The target was an SCP2 domain-containing protein from Candidatus Lokiarchaeota archaeon.

Target sequence: MVDMKLASEVKGLRDKGFGDDPKLVLKIFELMKQASAEIDDLQEELEDIDEFVGQMVVEDKDFKWWVKIGDGTFDYGEGESSDPSFTMSGNWETMGGLMSGEMIN

Starting nanobody (VHH), numbered sequentially along the chain: EVQLVESGGGLVQPGGSLRLSCAASGYTSSINVMGWYRQAPGKGREFVAAIYNTGITVYADSVKGRFTISRDNSKNTVYLQMNSLRAEDTAVYYCAAALGPSFIPLYWGQGTQVTVSS

Computed backbone of the complex, before any changes:
């Protein structure tokens, strides 16, 4: 079941930003993990995709996280992955901006 | 609802180039990320490249340096320039659109065939 308190919190973070705390981006990925487990349409899309891993790096905050998508799953974690399919790096202004800003209705 | 229409596929010799296009229509203001996946026979859909609304791009390691994704801001159209094509690039290429930064596509085009053969 998707945590509705988490959903409300994520909406607030995406609307207002994450300030100087990059760890708050992980709440978005936790919400997506919960949604992917509960929403049949998302589960079906994940089953059609070969697994890939994205590594995200916030260069000026010494913060990293990874996301794993496909083969029927969505997962994420703080830190480095061992074999990423791609790496996306940037300063916090850039990386935080990608995770927040004007959002999907 | 979003509709995605791909074009530009075809038959090309190894070392050649193709440019794929994907036009998005409908309620496109909800799309944060557009990109390309590809599917070879007997395999699932493999991530190729994506571009965020901000213009930031990501590429799978297997295509980095050979493929370039770009966006026409005025038309909700995404392009994939594919250079130095190899036999292993042979696949149906699908345009995809995702909500938010998760890269989980919710909308797909019908696909365009790219065949790299001597």
């Amino acid at each position: 079941m998707v945590d509705m308190k988490l959903a409300s919190e994520v909406k607030g973070l995406r609307d207002k930003g994450f300030g100087d705390d990059p760890k708050l981006v992980l709440k978005i990925f936790e919400l997506m993990k919960q949604a992917s487990a509960e929403i049949d349409d998302l589960q079906e899309e994940l089953e059609d995709i070969d697994e890939f891993v994205g590594q995200m790096v916030v260069e000026d905050k010494d913060f990293k996280w990874w996301v794993k998508i496909g083969d029927g799953t969505f997962d994420y974690g703080e830190g480095e992955s061992s074999d990423p399919s791609f790496t996306m790096s940037g300063n916090w202004e850039t990386m935080g901006g990608l995770m927040s800003g004007e959002m999907i209705n | 609802e979003v509709q995605l229409v791909e074009s530009g596929g075809g038959l090309v010799q190894p070392g050649g180039s193709l440019r794929l296009s994907c036009a998005a229509s409908g309620y496109t203001s909800s799309i944060n990320v557009m990109g390309w996946y590809r599917q070879a026979p007997g395999k699932g859909r493999e991530f190729v490249a994506a571009i965020y609304n901000t213009g930031i791009t990501v590429y799978a390691d297997s295509v980095k340096g050979r493929f370039t994704i770009s966006r026409d801001n005025s038309k909700n159209t995404v392009y994939l320039q594919m250079n130095s094509l190899r036999a292993e690039d042979t696949a149906v290429y699908y345009c995809a659109a995702a909500l938010g930064p998760s890269f989980i596509p919710l909308y797909w085009g019908q696909g365009t065939q790219v065949t790299v053969s001597s």

All structures and outcomes here are computed predictions, and real binding may differ.

## Y52M+G100S+P105T

In the binder's CDR2, Y52 lay against target M88 and L98. In CDR3, G100 grazed target R14, and P105 grazed target E45 and I49. Y52M+G100S+P105T was predicted to be favorable for binding and became the current lead. M52 kept both nonpolar partners, S100 made no stable contact, and T105 formed a backbone hydrogen bond with target E45. Replacing proline frees a backbone NH, which may have helped, but no change was tested alone.

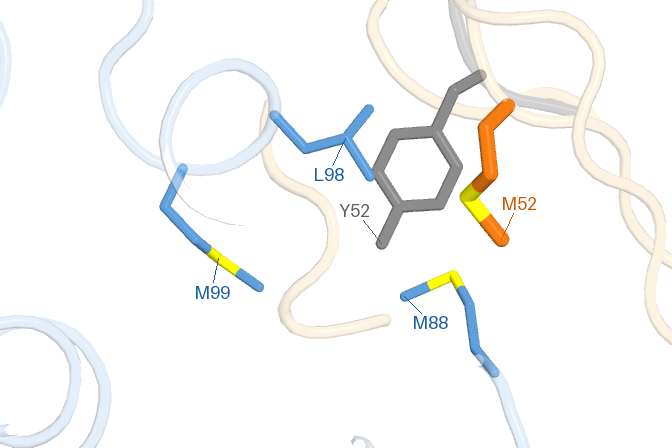
Y52M beside target M88, L98 and M99, with the old side chain gray, the new one orange and target residues blue. Throughout, dashed lines are the polar contacts of just the one model drawn; some don't hold up in repeat predictions, and the text doesn't count them.

## Y59V+T105D

Binder Y59 in CDR2 only brushed target S85 and F86, while T105 hydrogen-bonded to target E45. The model indicated improved binding for Y59V+T105D, which became the current lead. V59 remained peripheral. D105 kept the backbone bond and added packing against target L42, and binder I104 reached target I69. Better seating of CDR3 was a plausible cause, though either change could have contributed.

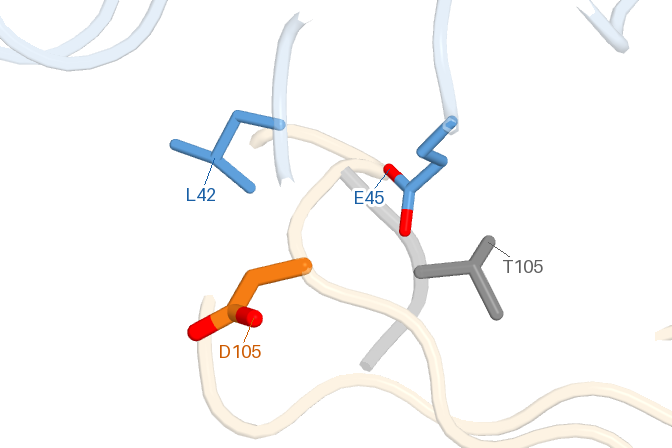
T105D with target L42 and E45.

## N32H+T54V+I104H

Binder N32 in CDR1 and T54 in CDR2 lightly touched the target around L98, while I104 in CDR3 sat against target M32, I69 and F74. Here N32H+T54V+I104H sharply lowered predicted binding. No reliable bound structure emerged. A polar histidine probably suited the hydrophobic pocket around binder I104 poorly, but its effect was not isolated.

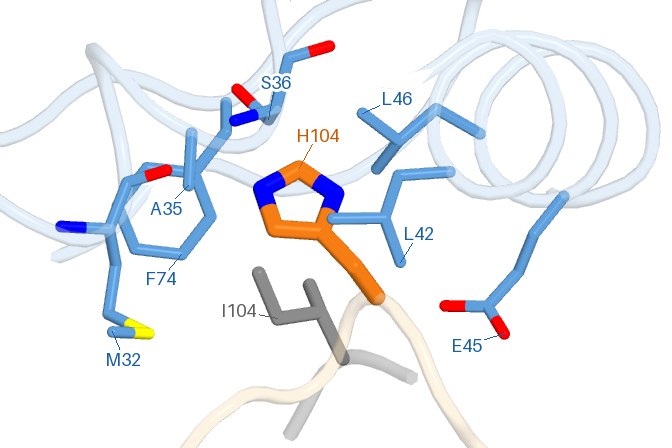
I104H laid onto the earlier pose, among target M32, L42, L46 and F74.

## V59Y+D105P

Binder V59 grazed target S85 and F86, and D105 contacted target L42 and E45. The V59Y+D105P variant, restoring both starting residues, showed reduced binding in the model. Y59 stayed peripheral. P105 rested on target I49 instead, and both it and neighboring L106 lacked backbone bonds to target E45. Proline cannot donate such a bond and may have shifted the loop.

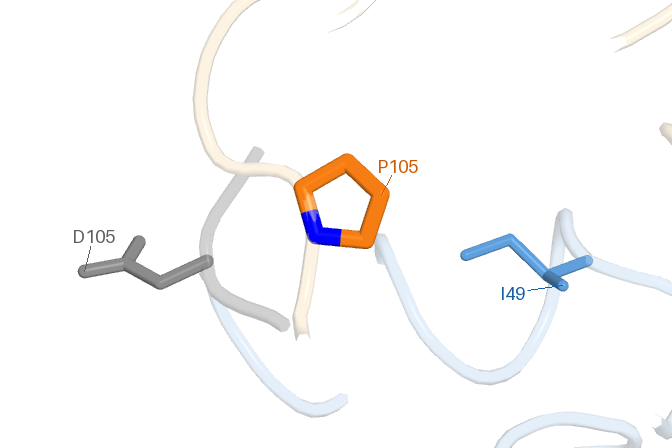
D105P next to target I49.

## N32Y+N53G+T54V

Binder N32 and T54 skimmed the target near L98, and N53 in CDR2 had no stable partner. The binder with N32Y+N53G+T54V was predicted to roughly match the current lead and was not kept. Y32 hydrogen-bonded to the backbone of target L98 and packed along target G101 to M103, while G53 and V54 made only glancing contacts. CDR1 also reached the target's C-terminus. That tail may be too mobile to reward extra contact, or the changes may have offset each other.

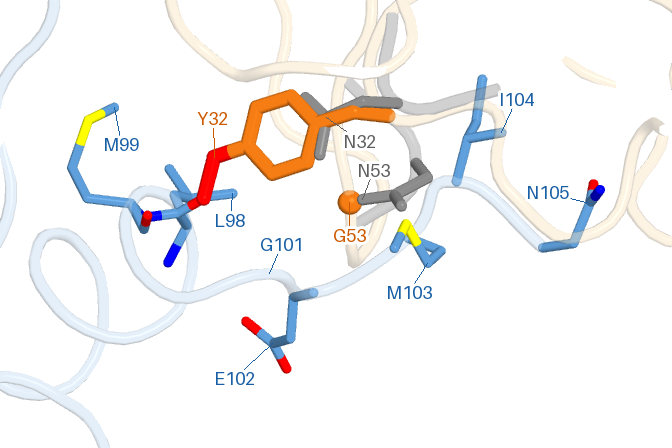
N32Y and N53G near target L98, G101, E102 and M103.

## P101L+I104N

In the binder's CDR3, P101 rested on target M99, and I104 on target M32, I69 and F74. Predicted affinity following P101L+I104N turned out far lower, and the model could not place the binder reliably. Asparagine probably paid a penalty for burying its amide among nonpolar groups. Losing the proline may also have loosened the loop.

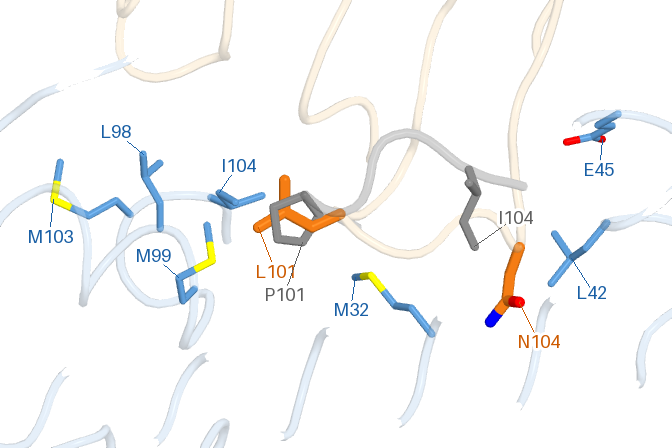
P101L and I104N with target M32, L42, L98 and M99.

## L106F

Binder L106 in CDR3 packed against target E45 and made a backbone hydrogen bond with it. L106F was predicted to be unfavorable for binding. F106 kept only a faint contact with E45, and new packing by binder P101 and W108 did not compensate. The phenyl ring apparently fit poorly against this part of the target helix.

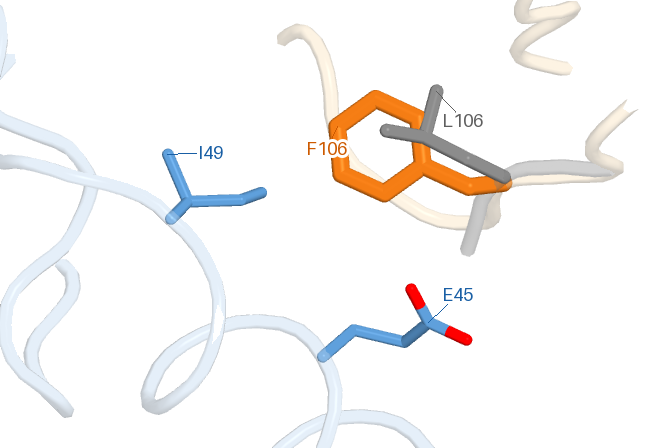
L106F beside target E45 and I49.

## F103P

Binder F103 in CDR3 lay against I69 and F86, two strand residues of the target. The model indicated severely impaired binding for F103P. P103 only brushed target R14 and M32, and binder Y37, I56 and P101 each lost a hydrophobic contact. The aromatic ring probably served as an anchor, although proline may also have distorted the backbone.

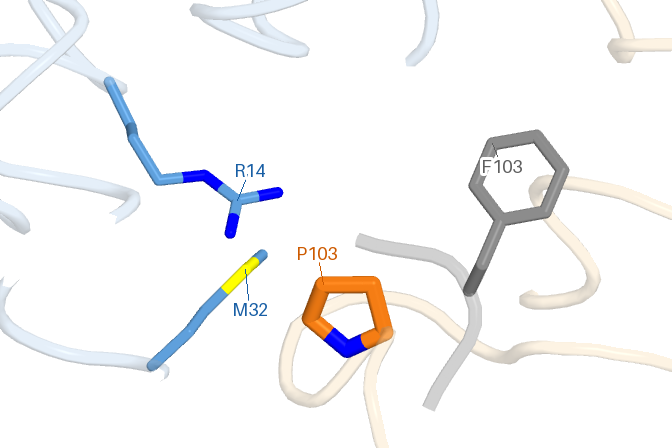
F103P with target R14 and M32.

## I104L

Binder I104 contacted target M32, I69 and F74. Here I104L lowered predicted binding. L104 kept M32 and F74 but traded I69 for target L46. Since the two side chains are equally large and similarly nonpolar, the pocket seemed sensitive to shape, preferring isoleucine's branching.

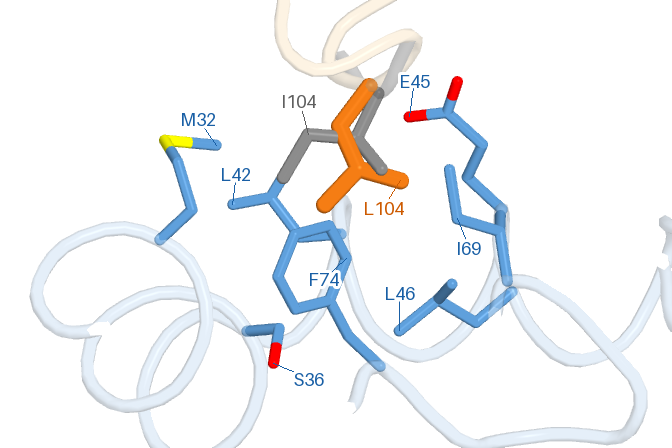
I104L among target M32, L46, I69 and F74.

## I56L+F103D+I104V

Binder I56 in CDR2 touched target M88, while F103 and I104 together covered target M32, I69, F74 and F86. The I56L+F103D+I104V variant showed greatly reduced binding in the model. L56 added target L98, but D103 had no stable partner and V104 packed only against target L42. A charge and a shorter side chain probably left the hydrophobic pocket unfilled, consistent with the earlier losses at these two positions.

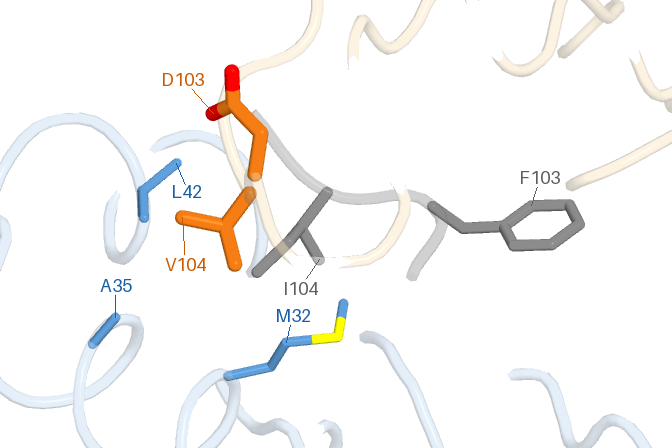
I104V and F103D with target M32, A35 and L42.

## S29T+D105T

Binder S29 in CDR1 had no stable target contact, while D105 touched target L42 and bonded to E45 through its backbone. The binder with S29T+D105T was predicted to fall far below the current lead. T29 remained free. T105 gained a second hydrogen bond to E45 but lost L42, while binder L106 lost its hold on E45 and I104 lost target I69. CDR3 may have shifted, but the contacts did not fully explain so large a drop, given that an earlier lead carried T105.

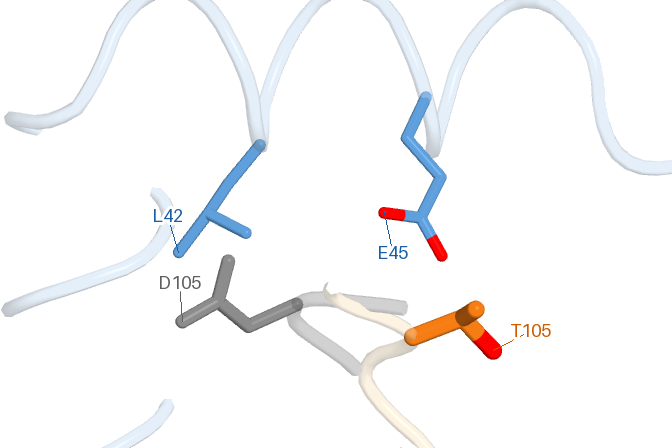
D105T with target L42 and E45.

## V58M+L106H

Binder V58 in CDR2 rested on target F86 and M88, and L106 on target E45. Predicted affinity following V58M+L106H was essentially unchanged, so the current lead stayed. M58 kept both partners. H106 retained the backbone bond to E45 and replaced packing with another hydrogen bond. Unlike phenylalanine, histidine can hydrogen-bond to glutamate, which may explain why this ring was tolerated.

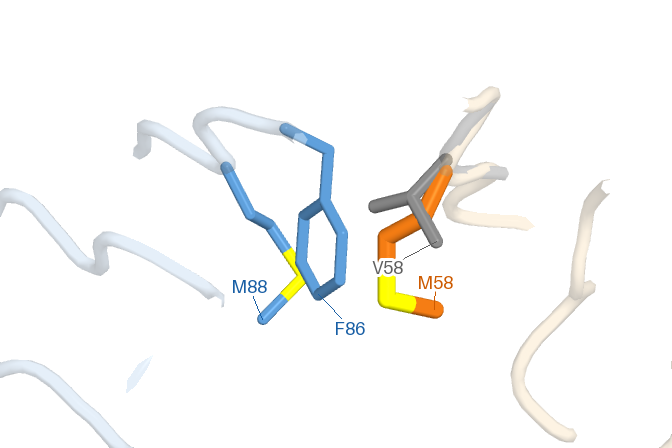
V58M against target F86 and M88.

## I56V+S102K

Binder I56 touched target M88, and S102 in CDR3 touched target M32. I56V+S102K was predicted to be strongly unfavorable for binding, with no dependable model of the complex. Lysine's charge in nonpolar surroundings was the likelier problem, though shortening I56 could also have cost packing.

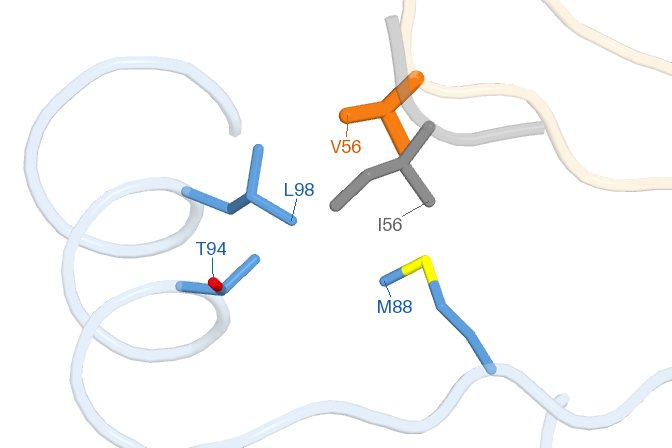
I56V near target M88, T94 and L98.

## S102Y

Binder S102 packed only against target M32. The model indicated improved binding for S102Y, and it became the current lead. Y102 lay against target I28, F29, M32 and M99 and hydrogen-bonded to the M99 backbone. Binder I104 exchanged target I69 for L42 and L46, and D105 sat close to the like-charged target E45. The ring probably filled space between helices that serine had left empty, with the hydroxyl finding a polar partner.

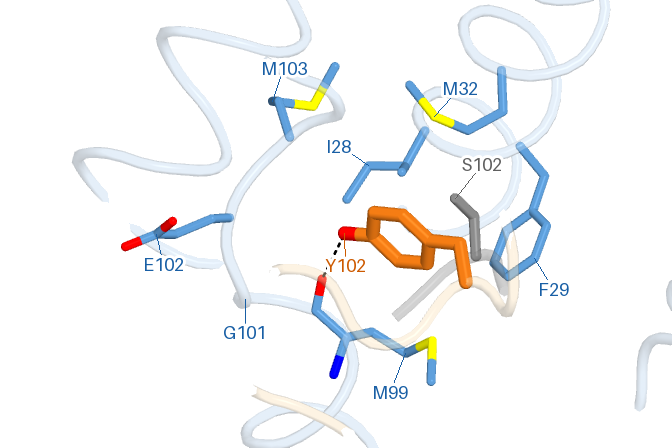
S102Y among target I28, F29, M32 and M99.

## M52F+L99R+P101E

Binder M52 contacted target M88 and L98. In CDR3, L99 grazed target E102, and P101 rested on target M99 and G101. Here M52F+L99R+P101E lowered predicted binding. The binder's new F52 kept both partners, but R99 had no stable contact and E101 only brushed target R14. Binder Y102 lost target M99, and F103 lost target F86. The two charged substitutions, one removing a rigid proline, may have unsettled the loop.

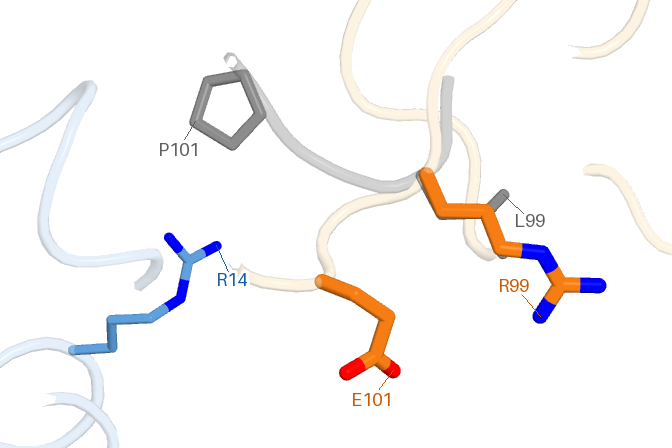
P101E and L99R with target R14.

## S100Y+Y102F+D105K

Binder S100 had no stable partner, Y102 was packed among helices and bonded to target M99, and D105 touched target L42 and E45. The S100Y+Y102F+D105K variant showed reduced binding in the model. Y100 merely grazed target R14. F102 lost the hydrogen bond and traded target I28 and M32 for M56 and V67. K105 kept its contacts and removed the like-charge pairing, but formed no salt bridge. The missing hydroxyl was a plausible cause, though it was not tested alone.

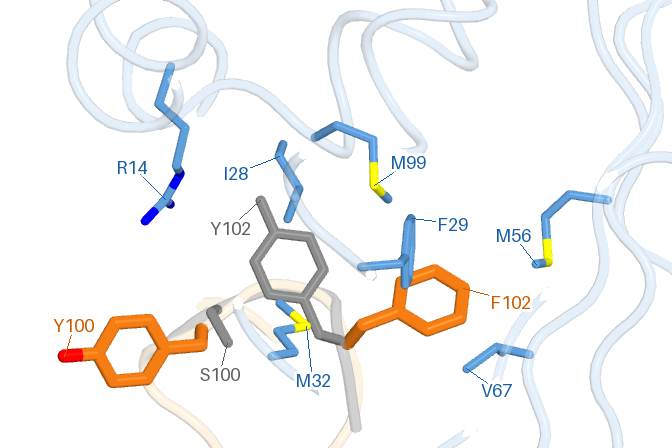
Y102F and S100Y with target R14, F29, M56, V67 and M99.

## What the predictions favored

The best design carried Y52M+Y59V+G100S+S102Y+P105D and was predicted to bind far better than the starting nanobody, with a confidently modelled interface.

Final sequence: EVQLVESGGGLVQPGGSLRLSCAASGYTSSINVMGWYRQAPGKGREFVAAIMNTGITVVADSVKGRFTISRDNSKNTVYLQMNSLRAEDTAVYYCAAALSPYFIDLYWGQGTQVTVSS

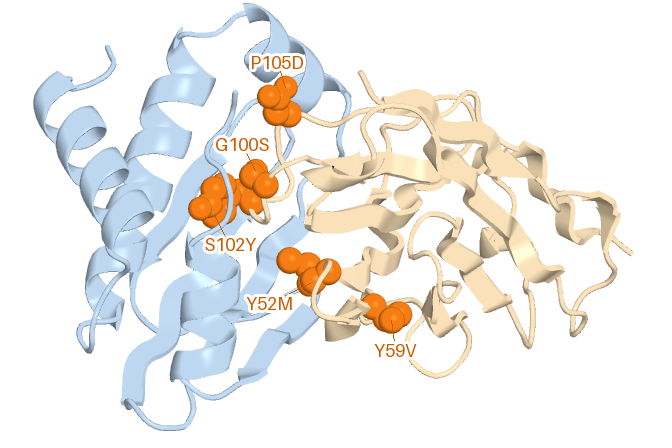
The final complex, with the target pale blue, the binder pale orange and side chains that differ from the start as orange spheres.

The predictions favored a CDR3 that filled the hydrophobic space between the target's helices and strands. This meant tyrosine at binder position 102, combining packing with a bond to target M99, phenylalanine at 103 against target F86, and isoleucine at 104 against target L42, L46 and F74. Binder P101 rested on target M99, while D105 and L106 held target E45 through backbone hydrogen bonds. Aspartate was preferred at 105 despite the nearby negative charge.

Around this core, nonpolar binder residues at 52, 56 and 58 covered target F86, M88 and L98. The framework, never varied, packed Y37, F47 and W108 against target I49, F52 and F86, and made backbone bonds through G44, R45 and D61.

The model disfavored proline at binder position 103, leucine at 104 and phenylalanine at 106, each tested alone. Combined changes also argued against charges at 101 to 103, polar side chains at 104 and proline at 105. Extra contact with the target's C-terminal tail brought no predicted gain.